Reading a Binder Interface One Swap at a Time

The most distinctive residue of this site is an arginine, held out from a strand beside a greasy helix. A binder that settles here has to satisfy two neighbors with opposite tastes: a helix face lined with leucines, which wants nonpolar side chains, and a strand region rich in positive charge, which wants acids. The target is a DUF721 domain-containing protein from Nevskiaceae, and the binder is a minibinder of 84 residues. The structures here come from computation, and so does every verdict on binding; none of it was measured in a laboratory.

Target sequence: MNPQKFDGKPIGDWLRQQPSELRGLLDRARLLADINRALPSWSAEPWVALIRVANVRGETLVIHARTAAALVPLRYRSTALLAWLNQRFCLGCTKTEAKVKPEPAR
Starting binder sequence: QEYLDFFDDYIEKLSDDKRRRLRRKLRRLRRRVRRAGPSAKPEIAFAIAALIKEVGEGLRGDEELFEDHEDAANEGLQRFLASQ

The predicted pose of the binder on its target:
């Protein structure tokens, strides 16, 4: 099977040719991955492993928790989390939304 | 493939024609992901993003569902990228 060439071009050139809208989605997803990778650096408390940032929607940081057990500590710590993430990742978030979303089933 | 499972919940909500078409695209995408080597990952990432856009366009008449989809989709895509 040939190496990845789209439209006869190297992968790097192909990526640059994709619509800017799709690149924006991918940039957002990479940012979210970086944010989630950084959460343990903010806090080593066990409940932090139960949350993830699902989206940055306008000024709202959208957080999904694997279980309801994380919602109480998150509510008490959300201002500190926002401040830390805003500074580290240059976000402009002023509030959080949190809901329980278990990991998708296999 | 787990990072693609969110698609099913939102494609099911689409009109009949869009639902059939996007189910086909999701099936093909799942096959590509299964068969892909590491070097195909950027192409697959764009294919996932493109399908996210198509499903989202079909949900714009329901803002709550659209926002729920967007949150689930961004999480799914970031999980795909992080799985490298």
């Amino acid at each position: 099977m040939n190496p990845q060439k789209f439209d006869g071009k190297p992968i790097g050139d192909w990526l640059r040719q994709q619509p800017s809208e799709l690149r924006g989605l991918l940039d957002r997803a990479r940012l979210l991955a970086d944010i989630n990778r950084a959460l343990p650096s903010w806090s080593a408390e066990p409940w932090v492993a139960l949350i993830r940032v699902a989206n940055v929607r306008g000024e709202t940081l959208v957080i999904h928790a694997r279980t309801a057990a994380a919602l109480v500590p998150l509510r008490y710590r959300s201002t500190a989390l926002l401040a830390w993430l805003n500074q580290r990742f240059c976000l402009g978030c002023t509030k959080t939304e949190a809901k329980v979303k278990p990991e998708p089933a296999r | 493939q787990e990072y693609l499972d969110f698609f099913d919940d939102y494609i099911e909500k689409l009109s009949d024609d869009k639902r059939r078409r996007l189910r086909r695209k999701l099936r093909r995408l799942r096959r590509r992901v299964r068969r892909a080597g590491p070097s195909a990952k950027p192409e697959i990432a764009f294919a996932i993003a493109a399908l996210i856009k198509e499903v989202g366009e079909g949900l714009r008449g329901d803002e709550e569902l659209f926002e729920d989809h967007e949150d689930a989709a961004n999480e799914g895509l970031q999980r795909f990228l992080a799985s490298q």

The arginine is the target's R57. In the starting design it is modelled between two acids on the binder's helix 4, E67 and D71, each forming a salt bridge with it. Nearby on the same helix, the binder's D68 pairs with the target's K99 and K101, and E75 pairs with the target's R52. The greasy half of the interface belongs mostly to the binder's helix 3, where A45, F46, A49, A50 and I52 lie against the target's L22, L25 and L26. The binder's L77 and Q78, on helix 4, extend that contact toward the target's A29, L32 and A33. Each variant below is compared with the incumbent, the best design up to that point, and replaces it only if it is predicted to bind better.

The first variant carries F46H, on helix 3. What F46H does to binding, by prediction, is weaken it. In the starting design, F46 rests against the target's L22 and L26; H46 keeps L26 but loses L22. Histidine is smaller and more polar than phenylalanine, which probably suits this leucine surface less well. The starting design remains the incumbent.

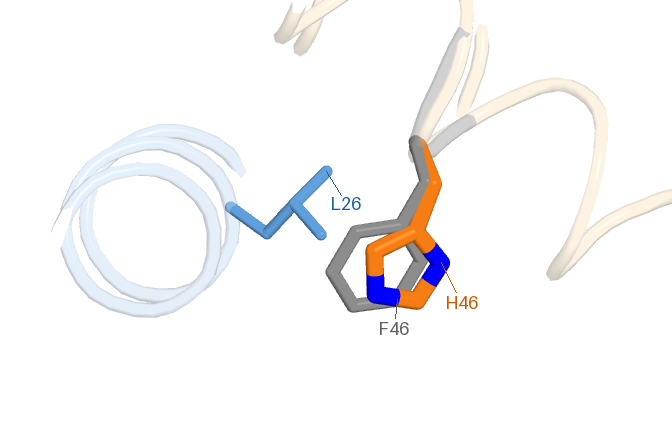
F46H with the target's L26, the old side chain in gray, the new one in orange and the target in blue; the old binder is laid onto the new pose. Throughout, dashed lines are the polar contacts of just the one model drawn; the text counts only contacts that most of the models share.

Next comes Q78W, on helix 4. As a result of Q78W, predicted affinity toward the target is lost. That may surprise, because W78 keeps Q78's contacts with the target's A29, L32 and A33, adds N36 and R52, and hydrogen-bonds to the backbone of V53. Elsewhere, though, the binder's E75 now lies near the target's E103, and the binder's R79 near the target's R66, both pairs of like charge. A side chain as large as tryptophan may cost more here than its extra contacts return. The incumbent stands.

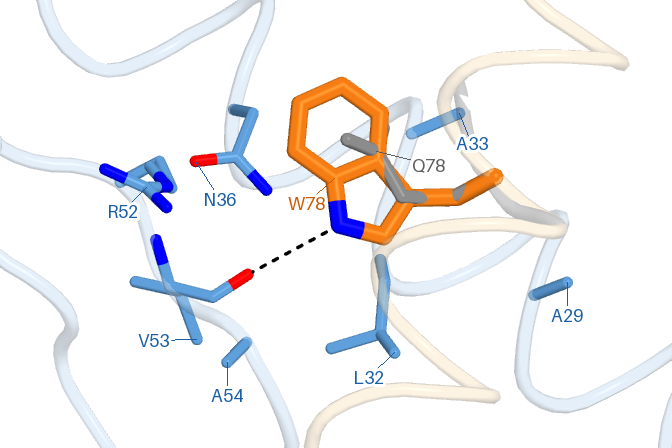
Q78W with the target's A29, L32, A33, N36, R52, V53 and A54.

The third variant is L77K, also on helix 4. L77K on the target: probable impairment, and a large one. L77 sits against the target's L25, L26 and A29 in the incumbent. With K77 the prediction no longer settles on a trustworthy placement of the two proteins, so no new contacts can be read from it. A likely reason is that lysine puts a charge where the target offers only nonpolar side chains. The incumbent is unchanged.

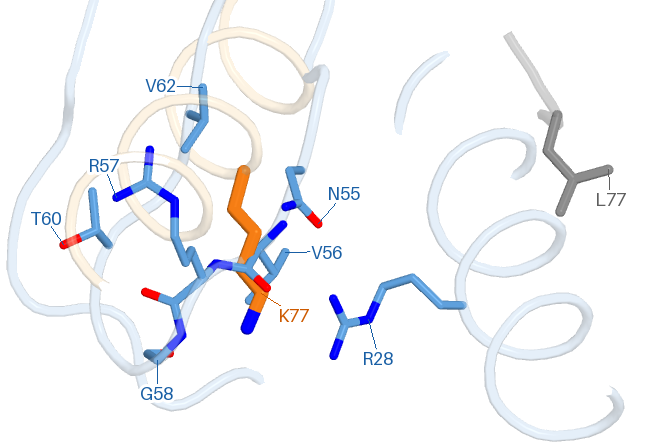
L77K, with the variant laid onto the earlier design's pose, and the target's R28, N55, V56, R57, G58, T60 and V62.

P42L falls on helix 3, at a position with no steady contact to the target. If I had to sum up P42L in a word, it'd be better, as far as prediction goes. L42 now reaches the target's W14 and L15, which P42 did not. Two contacts disappear elsewhere, between the binder's A49 and the target's L26 and between the binder's L81 and the target's R30. The new nonpolar contact plausibly outweighs them. P42L is carried forward, and the design containing it becomes the incumbent.

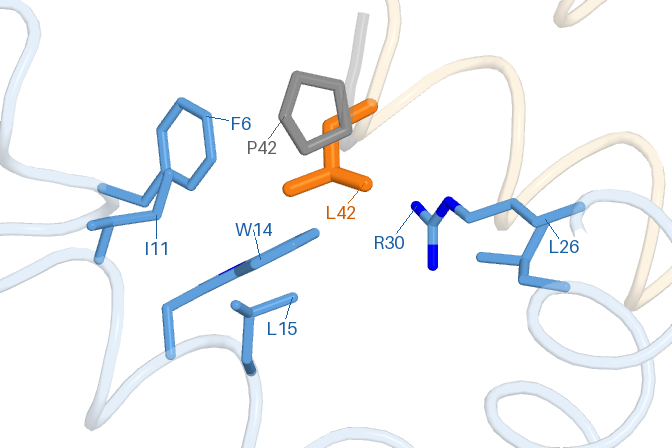
P42L with the target's F6, I11, W14, L15, L26 and R30.

The same position is then changed again, with L42G. Introducing L42G into the binder lowers its predicted affinity for the target. Glycine has no side chain to offer, and the contacts with the target's W14 and L15 vanish; the binder's F46 also lets go of the target's Q18. The simplest inference is that the leucine's nonpolar bulk was doing useful work. L42 stays in the incumbent.

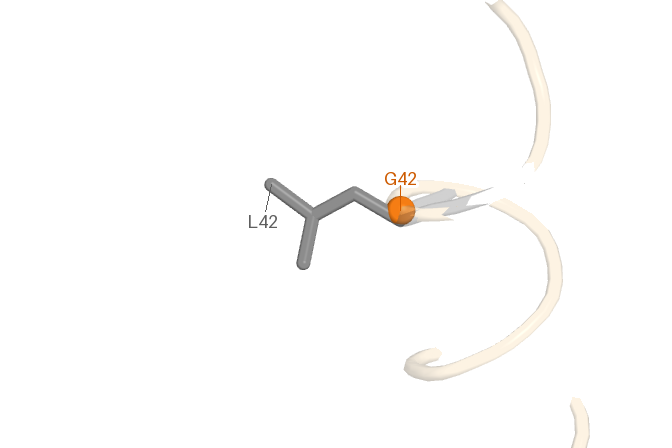
L42G, with the old binder laid onto the new pose; no target residue is close enough to be drawn.

Now E70M, on helix 4. Logged E70M. Predicted affinity for the target: worsened. E70 makes only a slight contact with the target's N55, and M70 touches N55 and L25 just as lightly. The losses lie on helix 3, where the binder's L42 leaves the target's L15 and F46 leaves Q18. Nothing at position 70 itself accounts for the result, although the swap does remove a negative charge from a binder facing a basic surface. E70 is kept.

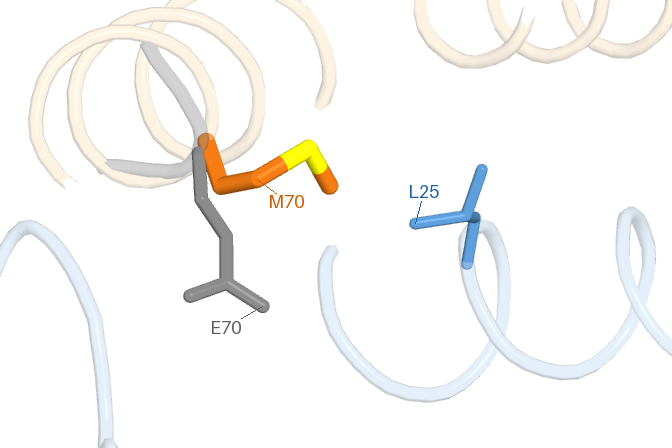
E70M with the target's L25, the old binder laid onto the new pose.

A45Y puts a large aromatic ring on helix 3 in place of a small alanine. What A45Y is predicted to do to binding is weaken it, and by a wide margin. Y45 still lies against the target's L26 and gains hydrogen bonds to the backbone of L22 and L26, while the binder's Y10 gains one to the target's K101. Against that, the binder's F46 loses the target's R23 and L26, and L42 loses L15. The tyrosine is probably too big for the space, and crowds its neighbors. The incumbent holds.

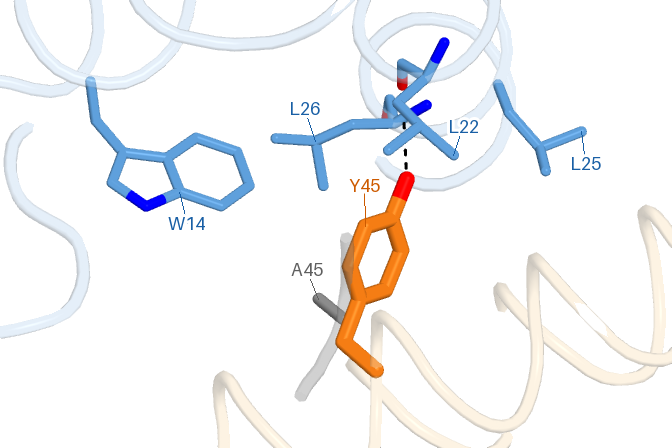
A45Y with the target's W14, L22, L25 and L26.

I52L, further along helix 3, exchanges one nonpolar side chain for another of the same size. As a result of I52L, affinity toward the target is lost, according to the model. I52 rests against the target's L25, but L52 makes no lasting contact with the target, and the binder's A49 loses L22. Since size and greasiness barely change, the difference may lie in the shape of the side chain. I52 is retained.

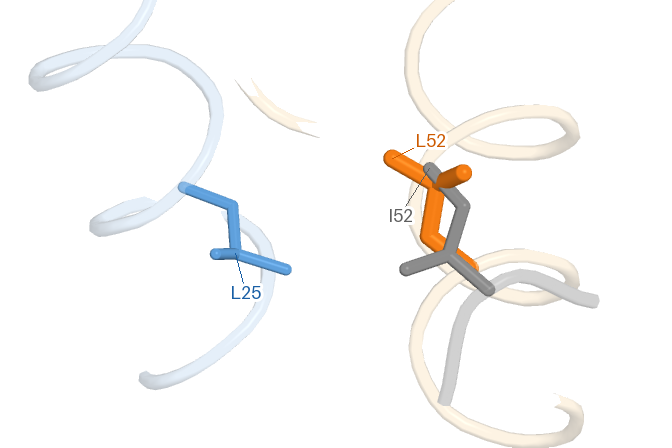
I52L with the target's L25.

E67K, on helix 4, reverses the charge of one of the two acids facing R57. E67K on the target: probable wash. E67 forms a salt bridge with the target's R57; K67 still lies against that arginine, now with like charge close by. The binder's L81 picks up a contact with the target's R30. One might expect a penalty for the reversal, and the contacts do not show clearly why none appears, though the binder's D71 may still answer R57's charge. With no gain, the incumbent is not replaced.

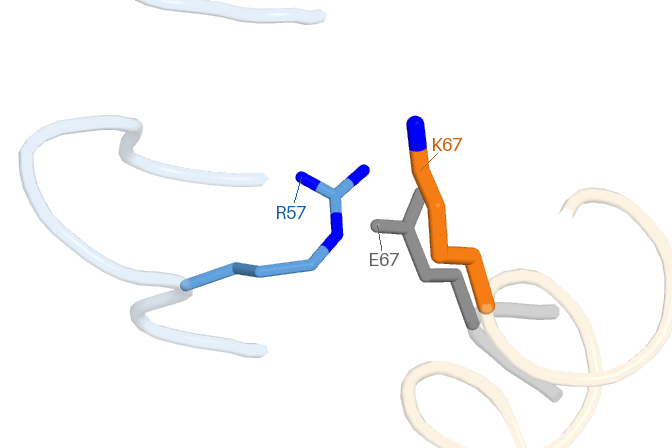
E67K with the target's R57.

F46L returns to the phenylalanine on helix 3. If I had to sum up F46L in a word, it'd be neutral, again by prediction. In the incumbent, F46 touches the target's W14, L15, Q18, L22, R23 and L26; L46 keeps W14, Q18, L22 and L26. Around it, contacts are traded: the binder's L42 exchanges L15 for F6, A50 gains L22 and K53 gains L25, while A45 loses L26 and A49 loses L22. Leucine is smaller than phenylalanine but still nonpolar, which may be why it serves where histidine did not. F46 stays.

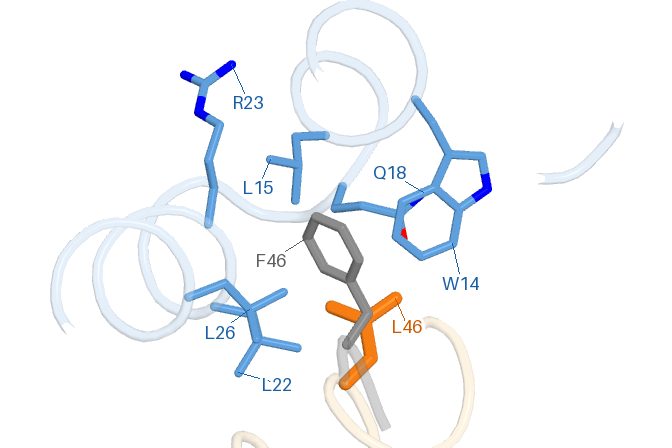
F46L with the target's W14, L15, Q18, L22, R23 and L26.

Q78M revisits helix 4 with a flexible, nonpolar side chain. Introducing Q78M into the binder raises its predicted affinity for the target. M78 touches the same three target residues as Q78 did, A29, L32 and A33, and the binder's L42 moves from the target's L15 to F6. The list of contacts hardly grows, so the gain probably reflects their quality: methionine is a better match than glutamine for nonpolar neighbors, without tryptophan's bulk. Q78M is carried forward alongside P42L, and the two together make the new incumbent.

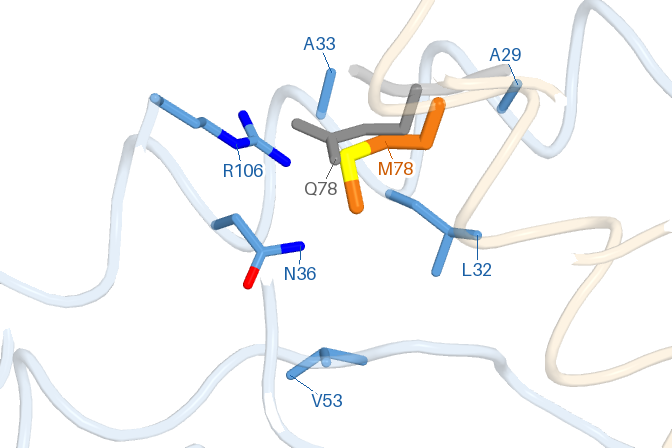
Q78M with the target's A29, L32, A33, N36, V53 and R106.

A40S is a small change near the start of helix 3. Logged A40S. Predicted affinity for the target: maintained. Neither A40 nor S40 has a steady contact with the target, and the only recorded change is that the binder's L42 loses F6. A position that does not take part in the interface would be expected to tolerate a modest swap like this. The incumbent keeps A40.

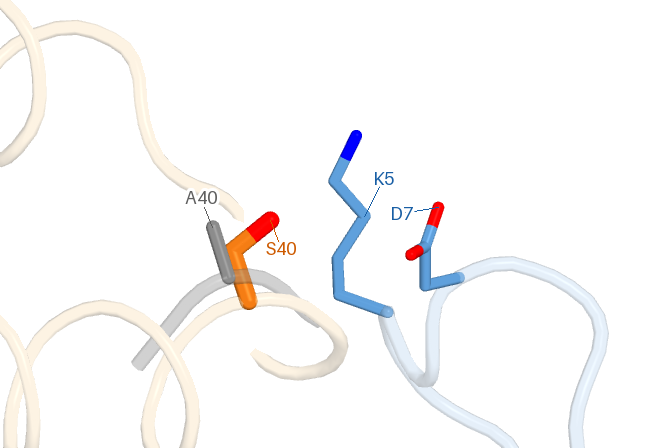
A40S with the target's K5 and D7.

I52T tests the isoleucine on helix 3 once more. What I52T does to binding, in the prediction, is weaken it severely. As with leucine at this position, the contact with the target's L25 is gone, and the binder's L42 also loses F6. Threonine is smaller than isoleucine and carries a polar hydroxyl, so it probably has less to give a leucine. I52 remains in place.

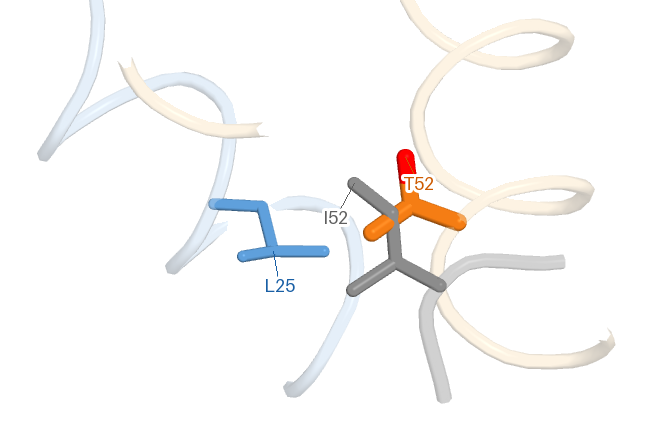
I52T with the target's L25.

A49S adds a single hydroxyl group to helix 3. As a result of A49S, affinity toward the target is lost, and the predicted loss is large. A49 touches the target's L22 and L25; S49 keeps only L25, and the neighboring I52 of the binder loses its own hold on L25. The likely cause is a polar group set among leucines, though so large an effect is more than the contacts alone explain. A49 is kept.

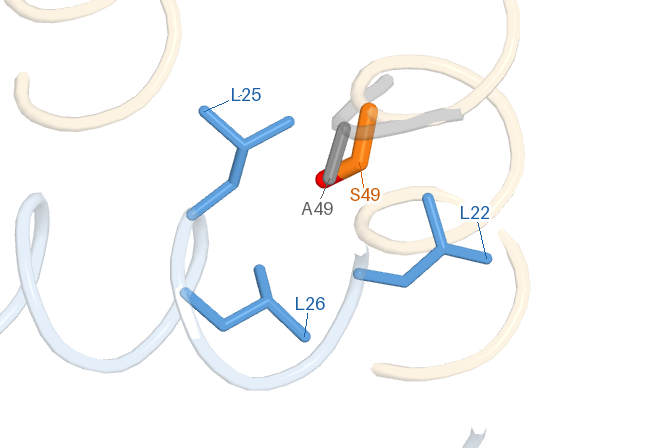
A49S with the target's L22, L25 and L26.

L42K places a charge at the position where proline gave way to leucine. L42K on the target: probable impairment. L42 in the incumbent lies against the target's F6, I11 and W14, and K42 holds none of them. The binder's E2 gains a contact with the target's P104, which evidently does not compensate in the prediction. Lysine is long enough but charged, and so probably a poor partner for this nonpolar patch. L42 stays.

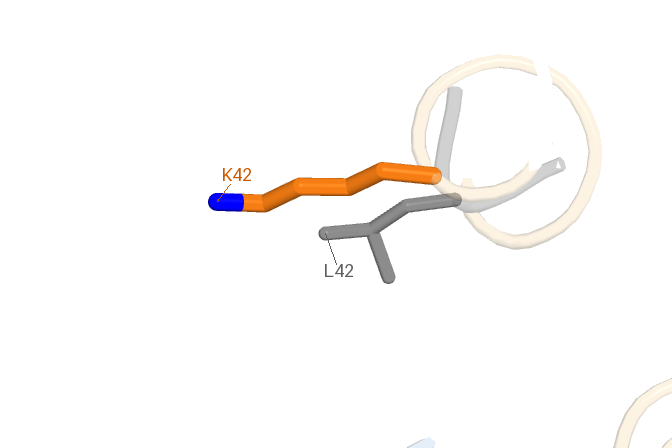
L42K, with the old binder laid onto the new pose; no target residue is close enough to be drawn.

D68Y trades an acid on helix 4 for an aromatic ring. If I had to sum up D68Y in a word, it'd be worse, on the model's evidence. D68 forms salt bridges with the target's K99 and K101; Y68 has only a glancing contact with K99. Tyrosine carries no negative charge to set against two lysines, which is the probable reason. The incumbent retains D68.

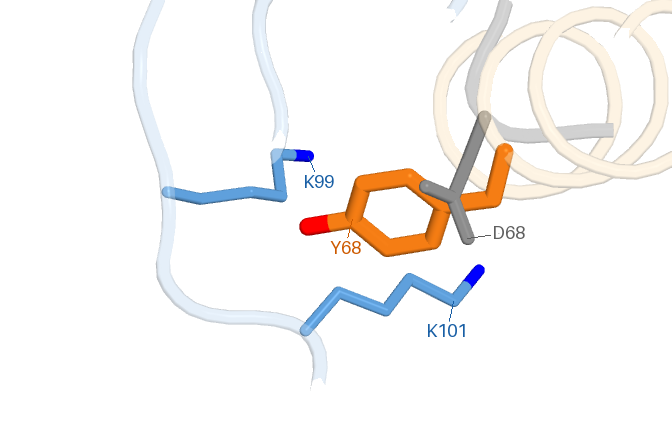
D68Y with the target's K99 and K101.

D71E keeps the charge on helix 4 and lengthens the side chain that carries it. Introducing D71E into the binder raises its predicted affinity for the target. D71 hydrogen-bonds to the target's N55, touches N55 and V62, and pairs with R57. E71 keeps the salt bridge with R57, adds one with K99, hydrogen-bonds to H64 and touches A54, V62 and H64. The target's E97, of like charge, is close in both cases. The whole pose shifts as well: the binder's E70 gains a salt bridge with the target's R28, A49 gains L26 and A50 gains L22, while N74 loses its packing against N55 and E75 loses A54 and its hydrogen bond to H64. The longer acid's extra reach probably helps, but its share cannot be separated from that of the shift. D71E is carried forward.

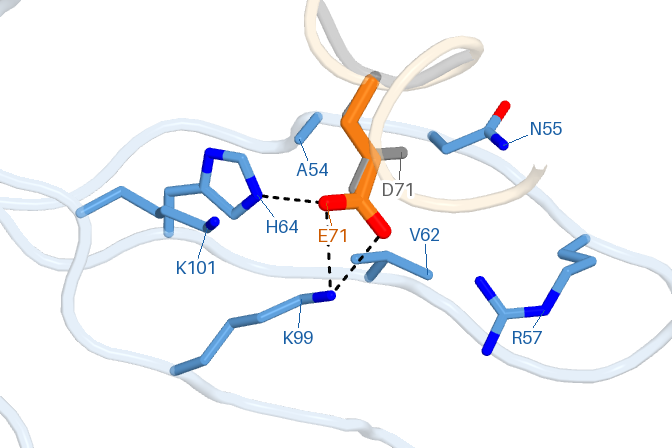
D71E with the target's A54, N55, R57, V62, H64, K99 and K101, the old binder laid onto the new pose.

The best design overall is therefore the starting binder with P42L/Q78M/D71E, and its predicted binding is far better than that of the start.

Final binder sequence: QEYLDFFDDYIEKLSDDKRRRLRRKLRRLRRRVRRAGPSAKLEIAFAIAALIKEVGEGLRGDEELFEDHEEAANEGLMRFLASQ

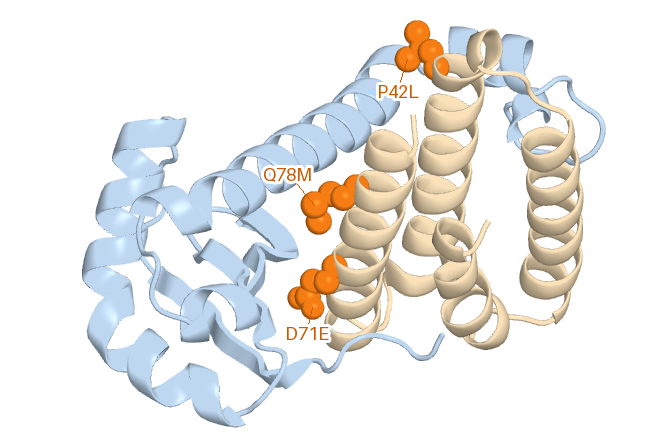
The whole final complex, with the target in pale blue, the binder in pale orange and the side chains that differ from the start as orange spheres.

Taken together, the predictions favor a binder that treats this site as two surfaces. Against the target's leucine-lined helix, helix 3 should present nonpolar side chains of carefully chosen size. Position 46 accepts phenylalanine or leucine but not histidine. Positions 45 and 49 favor alanine: tyrosine at 45 and serine at 49 are both predicted to be costly. Position 52 favors isoleucine over leucine and threonine alike. Position 42 rewards leucine, whereas proline, glycine and lysine all fare worse there. On helix 4, position 77 should stay nonpolar, since lysine there undermines the predicted complex, and position 78 favors methionine over glutamine, with tryptophan a poor choice when tried in the starting design.

Against the target's basic strands, helix 4 should present acids. Position 71 carries much of this work, and glutamate is favored over aspartate, perhaps because it reaches both R57 and K99. Position 68 favors aspartate over tyrosine, and glutamate at 70 is preferred to methionine, though for reasons the contacts leave open. Not every acid is essential, however: position 67 tolerates even lysine. What to avoid is a charge or an added polar group facing the leucines, a bulky ring where a small residue fits, and the loss of the acids that answer K99 and K101. More contacts do not by themselves mean a better predicted binder, as the tryptophan at 78 and the tyrosine at 45 both suggest.